# Interface substitutions in a minibinder against a Capnocytophaga HEAT repeat protein

The target is a HEAT repeat domain-containing protein from Capnocytophaga.

Target sequence: MKNIFIEKLNQLDDDQKYDFIREVEFEETDEKWDFFNIIIANEAEYDLARIEALKIIAIYDIPNDKKPKIAQSLEHIITNEEDYLVRNYAIMALRNFIEYPTLIKLAKTIVSDSNEDENCRHNALSAIEKMPNEAKKEILTSLLTDKYMKPYVQQILDEM

Starting minibinder sequence: MSLEQLRRRHEKNIAAHAARVARFAGLDPDSPEGKREKIEVILSFFDIDTTLERILMEEARQA

In silico complex, binder last:
Amino acid sequence: MKNIFIEKLNQLDDDQKYDFIREVEFEETDEKWDFFNIIIANEAEYDLARIEALKIIAIYDIPNDKKPKIAQSLEHIITNEEDYLVRNYAIMALRNFIEYPTLIKLAKTIVSDSNEDENCRHNALSAIEKMPNEAKKEILTSLLTDKYMKPYVQQILDEM
Amino acid sequence: MSLEQLRRRHEKNIAAHAARVARFAGLDPDSPEGKREKIEVILSFFDIDTTLERILMEEARQA
Repeated sequence: MKNIFIEKLNQLDDDQKYDFIREVEFEETDEKWDFFNIIIANEAEYDLARIEALKIIAIYDIPNDKKPKIAQSLEHIITNEEDYLVRNYAIMALRNFIEYPTLIKLAKTIVSDSNEDENCRHNALSAIEKMPNEAKKEILTSLLTDKYMKPYVQQILDEM
Repeated sequence: MSLEQLRRRHEKNIAAHAARVARFAGLDPDSPEGKREKIEVILSFFDIDTTLERILMEEARQA
């Protein structure tokens, strides 16, 4: 089945795609979530368009029936994407998917990896922060020995 | 996008964010309109950061 938003997107140049994604954000139909998922999953798509869709996925409440396919796309991007910014914004979106065990495991791995990019670690921490207090206390405590993460983690622990 | 196109987009993003901040300041933050505009303030701020990052990466590549 053709997605009507994808058909229009494919007629646009890169700068127009940027604006069009923000127009689709305001659509009241749940079909927009299929559109955003198609964009983020398309490795050949313009990177700033993928990033705009990822930002929207990270911020909005997403209908439960649309989340499983988006979760699969996020896992694939975080595991395989070569574009640092696309990958980093996919990590940011994990804050909206903490109920997915495979995705929260990815966030735990990233936040705990001292060889991982610092911005990616920060975005993964935002997903950890969304977890219930009992579930996140152990991993936050383990990060207190990491000199870089310690001040951010201490602040979260102090507010619990 | 070329570096010049990125810079033009970046200027649009800065202006859009400023407009969102101003609009949000005039709204009750607990109203439905205020809550929606707060989301737009956040998204527009991320837009500034994204275009700045791409500009810096492109400037570094051309140096």

All structures and binding effects are computed rather than measured, and may be mistaken.

## Arginines on the two binder helices

The first variant carries R9V in binder helix 1, and the predicted result is a setback. Binder R9 forms salt bridges with target D15 and D19, hydrogen-bonds to the D15 backbone and rests against Y18. The valine variant cannot be placed reliably on the target, but a short, uncharged side chain presumably lacks both the reach and the charge that this acidic patch favors. The starting design remains the parent sequence, the best design so far and the one on which the next variant is built.

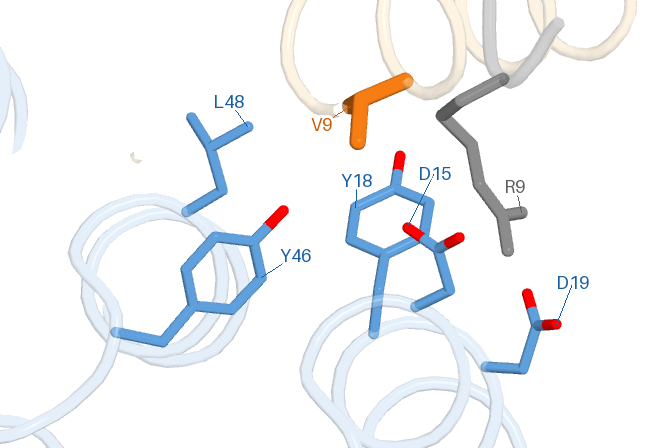
R9V is shown near target D15, Y18 and D19, with the old side chain in gray, the new one in orange and target residues in blue. In every panel, a dashed line is a polar contact in that particular model; the discussion ignores those that don't recur across predictions.

Relative to the parent sequence, R54N in helix 2 is predicted to bind far worse. Binder R54 pairs with target D47 and D83 and lies against L85. No dependable complex emerges for the variant. Asparagine is polar but short and neutral, so it probably replaces neither the charge pairing nor the packing of arginine, and R54 is kept.

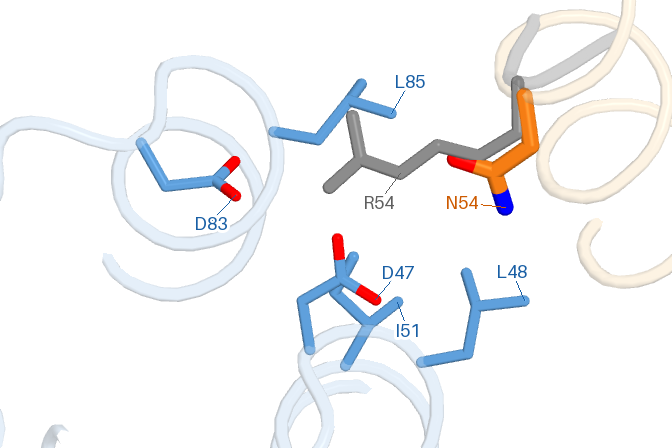
R54N is superimposed on the parent pose beside target D47, D83 and L85.

As a result of R20H in helix 1, predicted affinity increases. Binder R20 only grazes target F26, and the histidine makes no persistent contact with the target, so the contacts do not explain the gain. R20H enters the parent sequence.

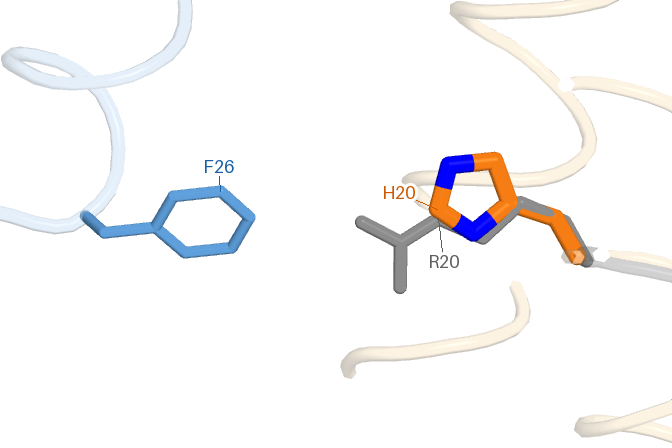
R20H is shown with target F26.

## The charged and nonpolar faces of the interface

For E40K, S44T and R54Y together, all in helix 2, the prediction is a large setback. In the parent sequence, binder E40 forms a salt bridge with target R22 and leans on F26, while lying near the like charge of E25. Binder S44 just brushes target R22. The variant, which has no reliable placement, reverses the charge at position 40 and removes it at position 54. The result for R54N makes the missing arginine a plausible contributor, but the three effects cannot be separated, and none of the substitutions is retained.

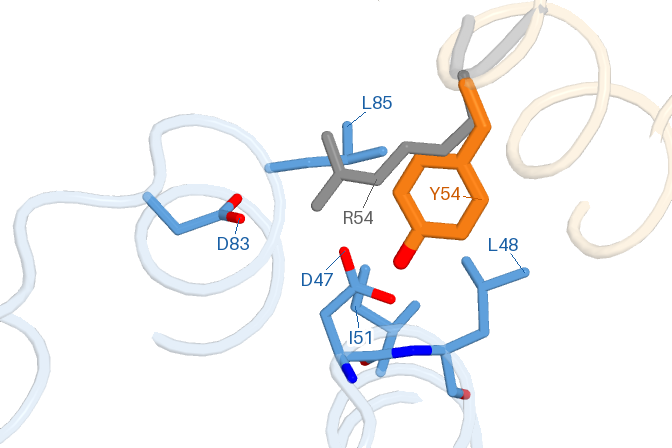
R54Y is overlaid on the parent pose near target D47, D83 and L85.

Compared with the parent sequence, the variant combining L43P, F46R and T50V is expected to bind far worse. These helix 2 positions surround target K55. Binder L43 lies against target R22, K55, I56 and I59, binder F46 against target K55 and M92, and binder T50 touches target I51 while hydrogen-bonding to K55 and Y89. The variant's binding geometry is uncertain. Proline may distort the helix, arginine may be repelled by target K55, and valine lacks the threonine hydroxyl. Any of these could matter, and the set is discarded.

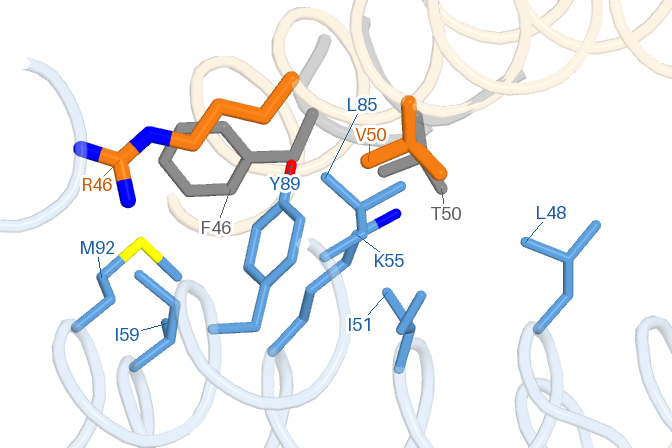
T50V and F46R are placed on the parent pose among target I51, K55, Y89 and M92.

With M1I, R9P and D47F, computed affinity falls steeply. Binder M1, in the N-terminal loop, touches target D15 and Y46. Binder D47, in helix 2, forms salt bridges with target R22 and K55 and a hydrogen bond to Y18, although the like charge of target E52 is close. The variant yields no trustworthy complex. It gives up the charges of binder R9 and D47 at once and puts a proline in helix 1, so several causes are plausible. The parent sequence is unchanged.

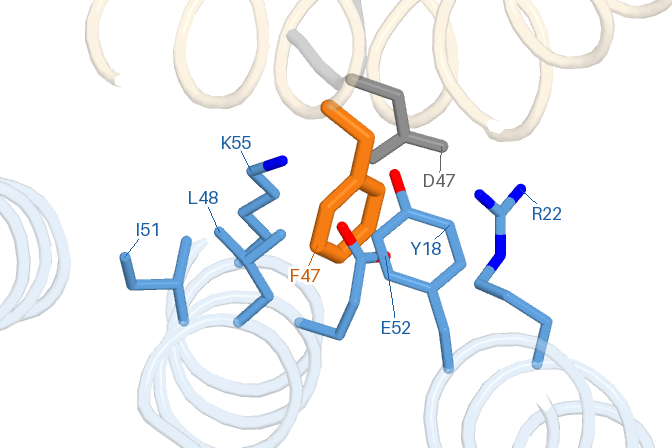
Binder D47F is superimposed on the parent pose beside target Y18, R22, E52 and K55.

## Helix 2 beside target R22, K55 and M92

S44D amounts to a neutral change in predicted binding. Where the serine scarcely reaches target R22, the aspartate forms a salt bridge with it, and binder F46 gains contact with target I59. Target R22 already pairs with binder E40 and D47, so another carboxylate may add little once the cost of shedding water and crowding like charges is paid. S44 stays.

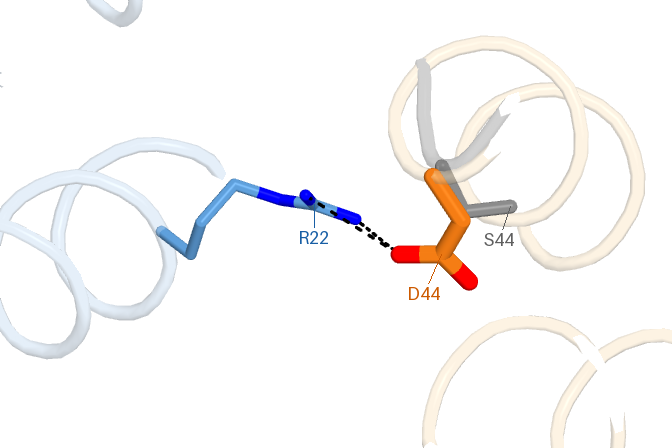
S44D is shown next to target R22.

Relative to the parent sequence, F46L is predicted to bind far better. Leucine keeps the packing against target K55 and M92, though the backbone hydrogen bond to K55 disappears. Farther along the helix, binder T50 gains packing against target Y89 and binder M57 against target L85, while binder R54 loses its salt bridge to target D83. One reading is that leucine lets helix 2 settle more favorably on this nonpolar surface, outweighing the lost polar contacts. F46L joins R20H in the parent sequence.

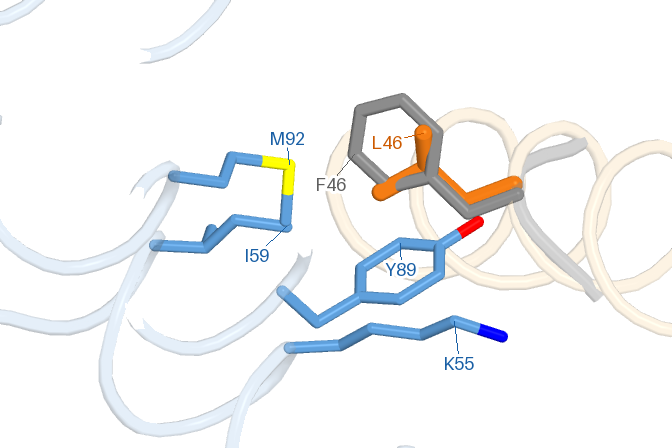
F46L is shown among target K55, I59, Y89 and M92.

As a result of E40Q, L46W and M57E, predicted affinity holds about level. Binder Q40 trades the salt bridge for hydrogen bonds to target R22 and E25, removing a like-charge pairing and keeping contact with F26. Binder W46 extends the packing from target K55 and M92 to I59 and Y89, with a backbone hydrogen bond to Y89. Binder E57, however, gives up the contact with target L85. Elsewhere, binder R54 regains target D83, while binder K12 loses its salt bridge to target D15 and binder T50 its packing against target Y89. Gains and losses may cancel, and the variant is not carried forward.

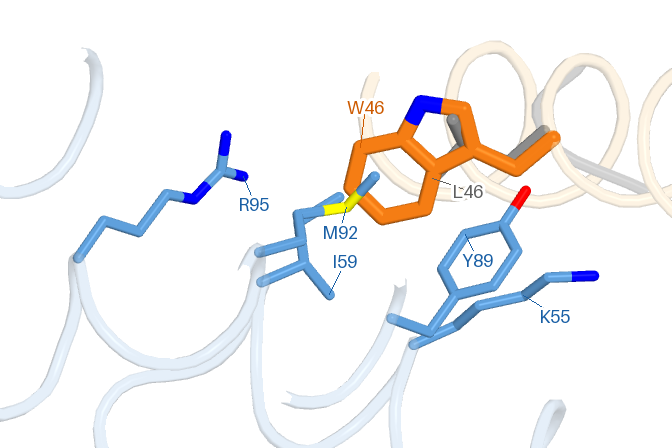
L46W is shown with target K55, I59, Y89, M92 and R95.

For L46M alone, the computed outcome is a neutral change. Methionine meets target K55 and M92 just as leucine does, suggesting that either nonpolar side chain suits the site. Binder R54 recovers its salt bridge to target D83, and binder M57 loses contact with target L85. The parent sequence keeps L46.

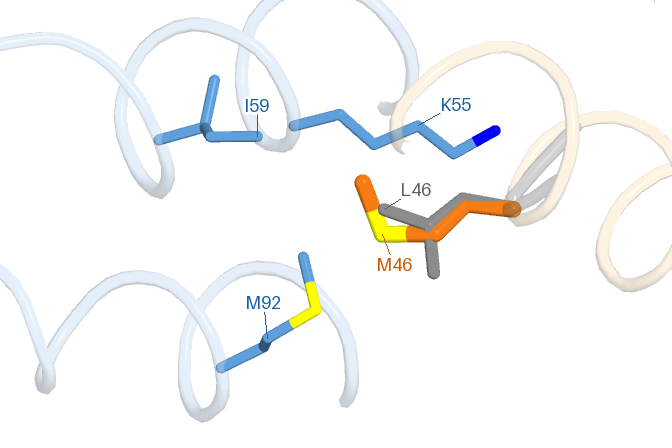
L46M is shown beside target K55, I59 and M92.

## The polar center and the edges of the site

Against the parent sequence, the variant with N13L, I39L and D47V is modelled as binding far worse. Binder L13, in helix 1, replaces a hydrogen bond to target Y18 with packing against Y18 and L48. Binder L39, in helix 2, keeps target I59 but loses Y60. Binder V47 gives up the polar links to target Y18, R22 and K55, and instead meets Y89 through packing and a backbone hydrogen bond. The whole binder sits differently, which suggests that the original contacts help to orient it, although no single substitution can be blamed. All three are dropped.

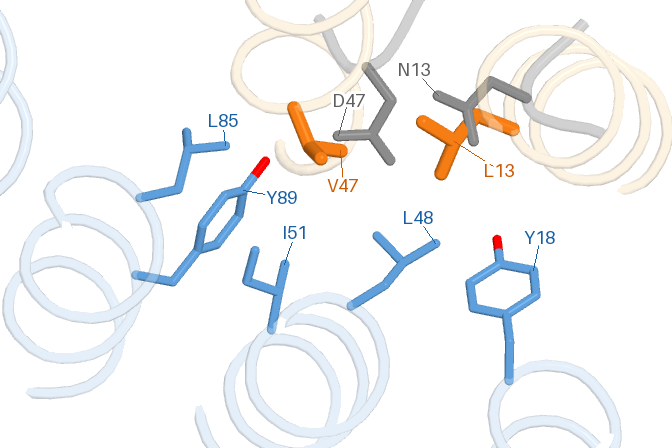
Binder D47V and N13L are shown near target Y18, L48 and Y89, with the parent binder superimposed on the new pose.

With M1I by itself, expected affinity is essentially unchanged. Isoleucine keeps the loop's contact with target Y46 but not with D15, and binder R54 adds packing against target D47. This end of the binder seems to accept either nonpolar residue, and the parent sequence stays as it is.

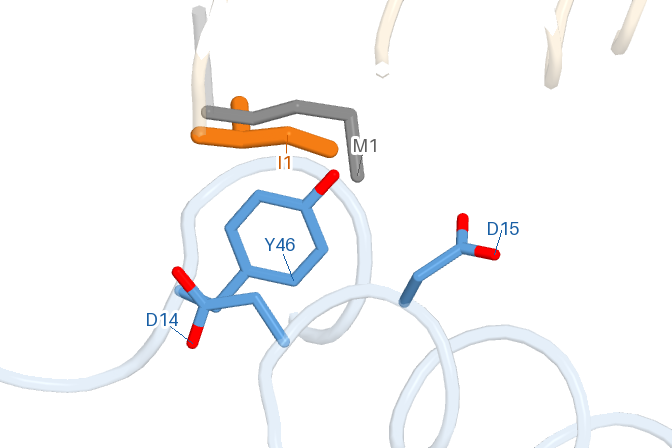
M1I is shown near target D14, D15 and Y46.

The combination of E53Q, R54F and M57D is a large predicted setback. In the parent sequence, all three helix 2 residues lie against target L85, and binder R54 also pairs with target D47. The variant cannot be positioned with confidence. Losing the arginine fits the earlier results at position 54, and an aspartate would likely be a poor neighbor for target L85, but neither effect is isolated here. The variant is set aside.

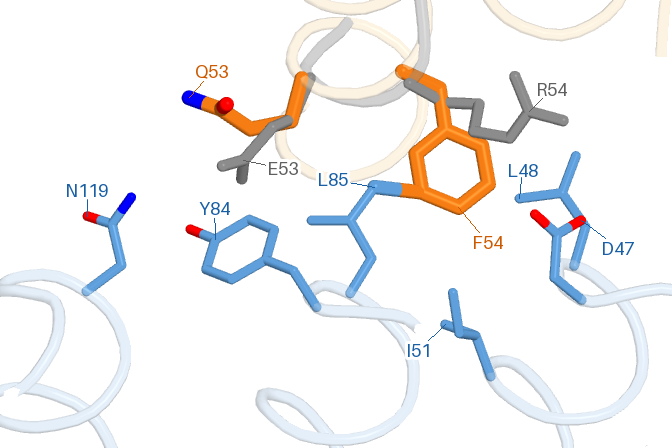
R54F and E53Q are shown with target D47, L48, Y84 and L85.

Relative to the parent sequence, the variant carrying M1I, R36Q and L46M is predicted to bind better. Binder R36, in helix 2, makes only glancing contact with target F26, whereas glutamine rests against that ring and hydrogen-bonds to target Y60. Binder I1 retains target Y46, and binder M46 retains target K55 and M92. Since M1I and L46M are each neutral in the same background, R36Q is the likeliest source of the gain, though it is not tested alone and a joint effect remains possible. All three substitutions enter the parent sequence.

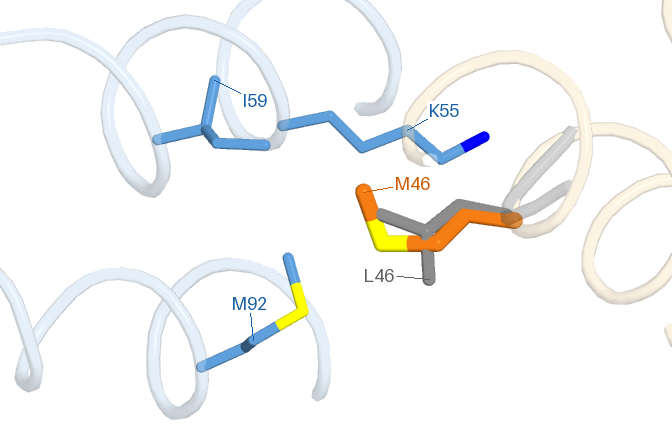
L46M, one of this variant's substitutions, is shown with target K55, I59 and M92.

## Positions facing the target's charged patches

As a result of L43D, predicted affinity decreases sharply. Binder L43 lies against target R22 and K55, and the aspartate forms salt bridges with both. At the same time, binder Q36 loses its contacts with target F26 and Y60, and binder I39 loses target I59. Arginine and lysine have long hydrocarbon stems, and covering these with a nonpolar side chain appears to be worth more here than further pairing with their charged tips. L43 is retained.

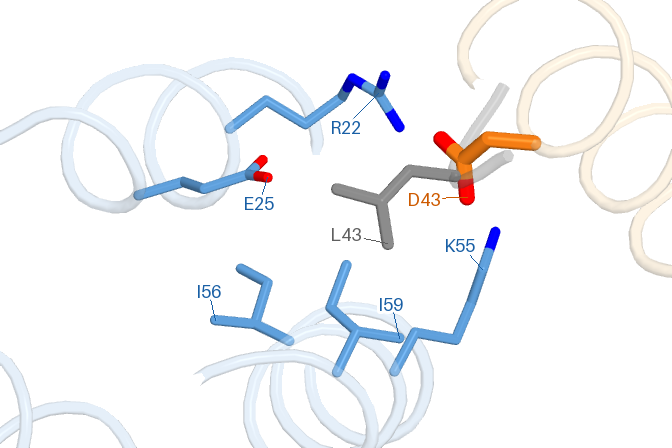
L43D is shown among target R22, E25, K55, I56 and I59.

For L6K in helix 1, the prediction is a large setback. Binder L6 only skims target L48, while the lysine packs against it and forms a salt bridge with target D47. Binder M46 also gains a backbone hydrogen bond to target K55, and binder R54 a salt bridge to target D83. Packing is lost between binder I42 and target I59, and between binder R54 and target L48. These contacts do not readily explain so large a decline, although the lysine might compete with binder R54 for target D47. L6 stays.

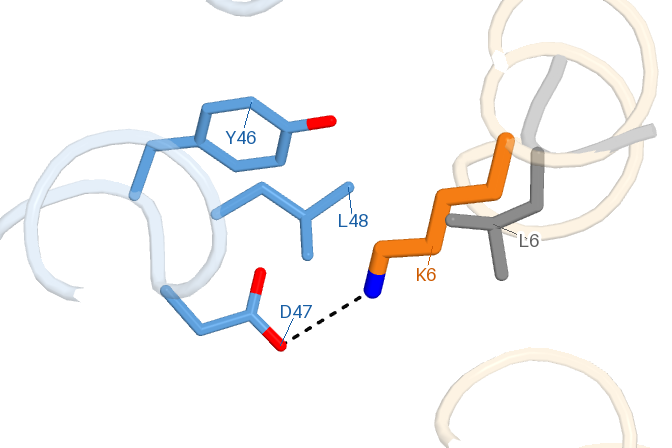
L6K is shown beside target Y46, D47 and L48.

Compared with the parent sequence, R9W is expected to bind far worse. No reliable arrangement is found for the variant, and tryptophan cannot reproduce the arginine's salt bridges to target D15 and D19. Since both small valine and bulky tryptophan fare worse, the preference probably reflects arginine's charge and hydrogen bonding more than its size. R9 is kept.

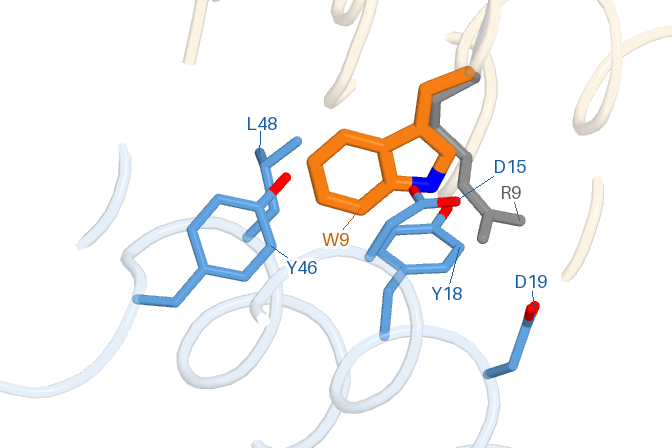
R9W is overlaid on the parent pose near target D15, Y18 and D19.

## The interface as a whole

The best design of the series carries M1I, R20H, R36Q and F46M relative to the start. It is predicted to bind far better than the starting design, and its interface is modelled with confidence.

Final sequence: ISLEQLRRRHEKNIAAHAAHVARFAGLDPDSPEGKQEKIEVILSFMDIDTTLERILMEEARQA

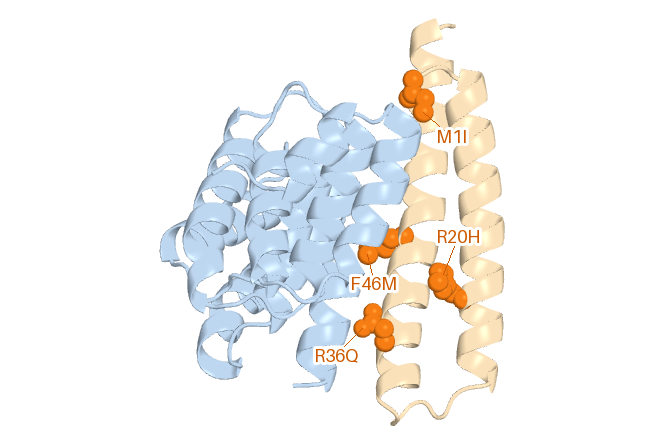
The final complex is shown with the target in pale blue, the binder in pale orange and the side chains that differ from the start as orange spheres.

The predictions favor a binder that meets the target's two acidic patches with arginine, using position 9 for target D15 and D19 and position 54 for target D47. At the center, binder D47 pairs with target R22 and K55, binder N13 hydrogen-bonds to target Y18, and binder T50 to target K55 and Y89. These polar residues appear worth keeping, although they are varied only in combinations.

Along helix 2, the models prefer leucine at position 43 and either leucine or methionine over phenylalanine at position 46, against the stem of target K55 and, for position 46, M92. Binder I39 and I42 cover target I59, and binder M57 covers target Y84 and L85. Glutamine at position 36 seems to suit target F26 and Y60, and histidine is favored over arginine at position 20 for reasons the contacts do not reveal.

The predictions argue against replacing binder R9 or R54 with neutral residues, making the polar center nonpolar or, more tentatively, placing proline in the helices. They also give no reward for simply adding salt bridges: S44D, L43D and L6K each introduce charge pairing, yet the first leaves predicted binding about the same and the other two weaken it greatly.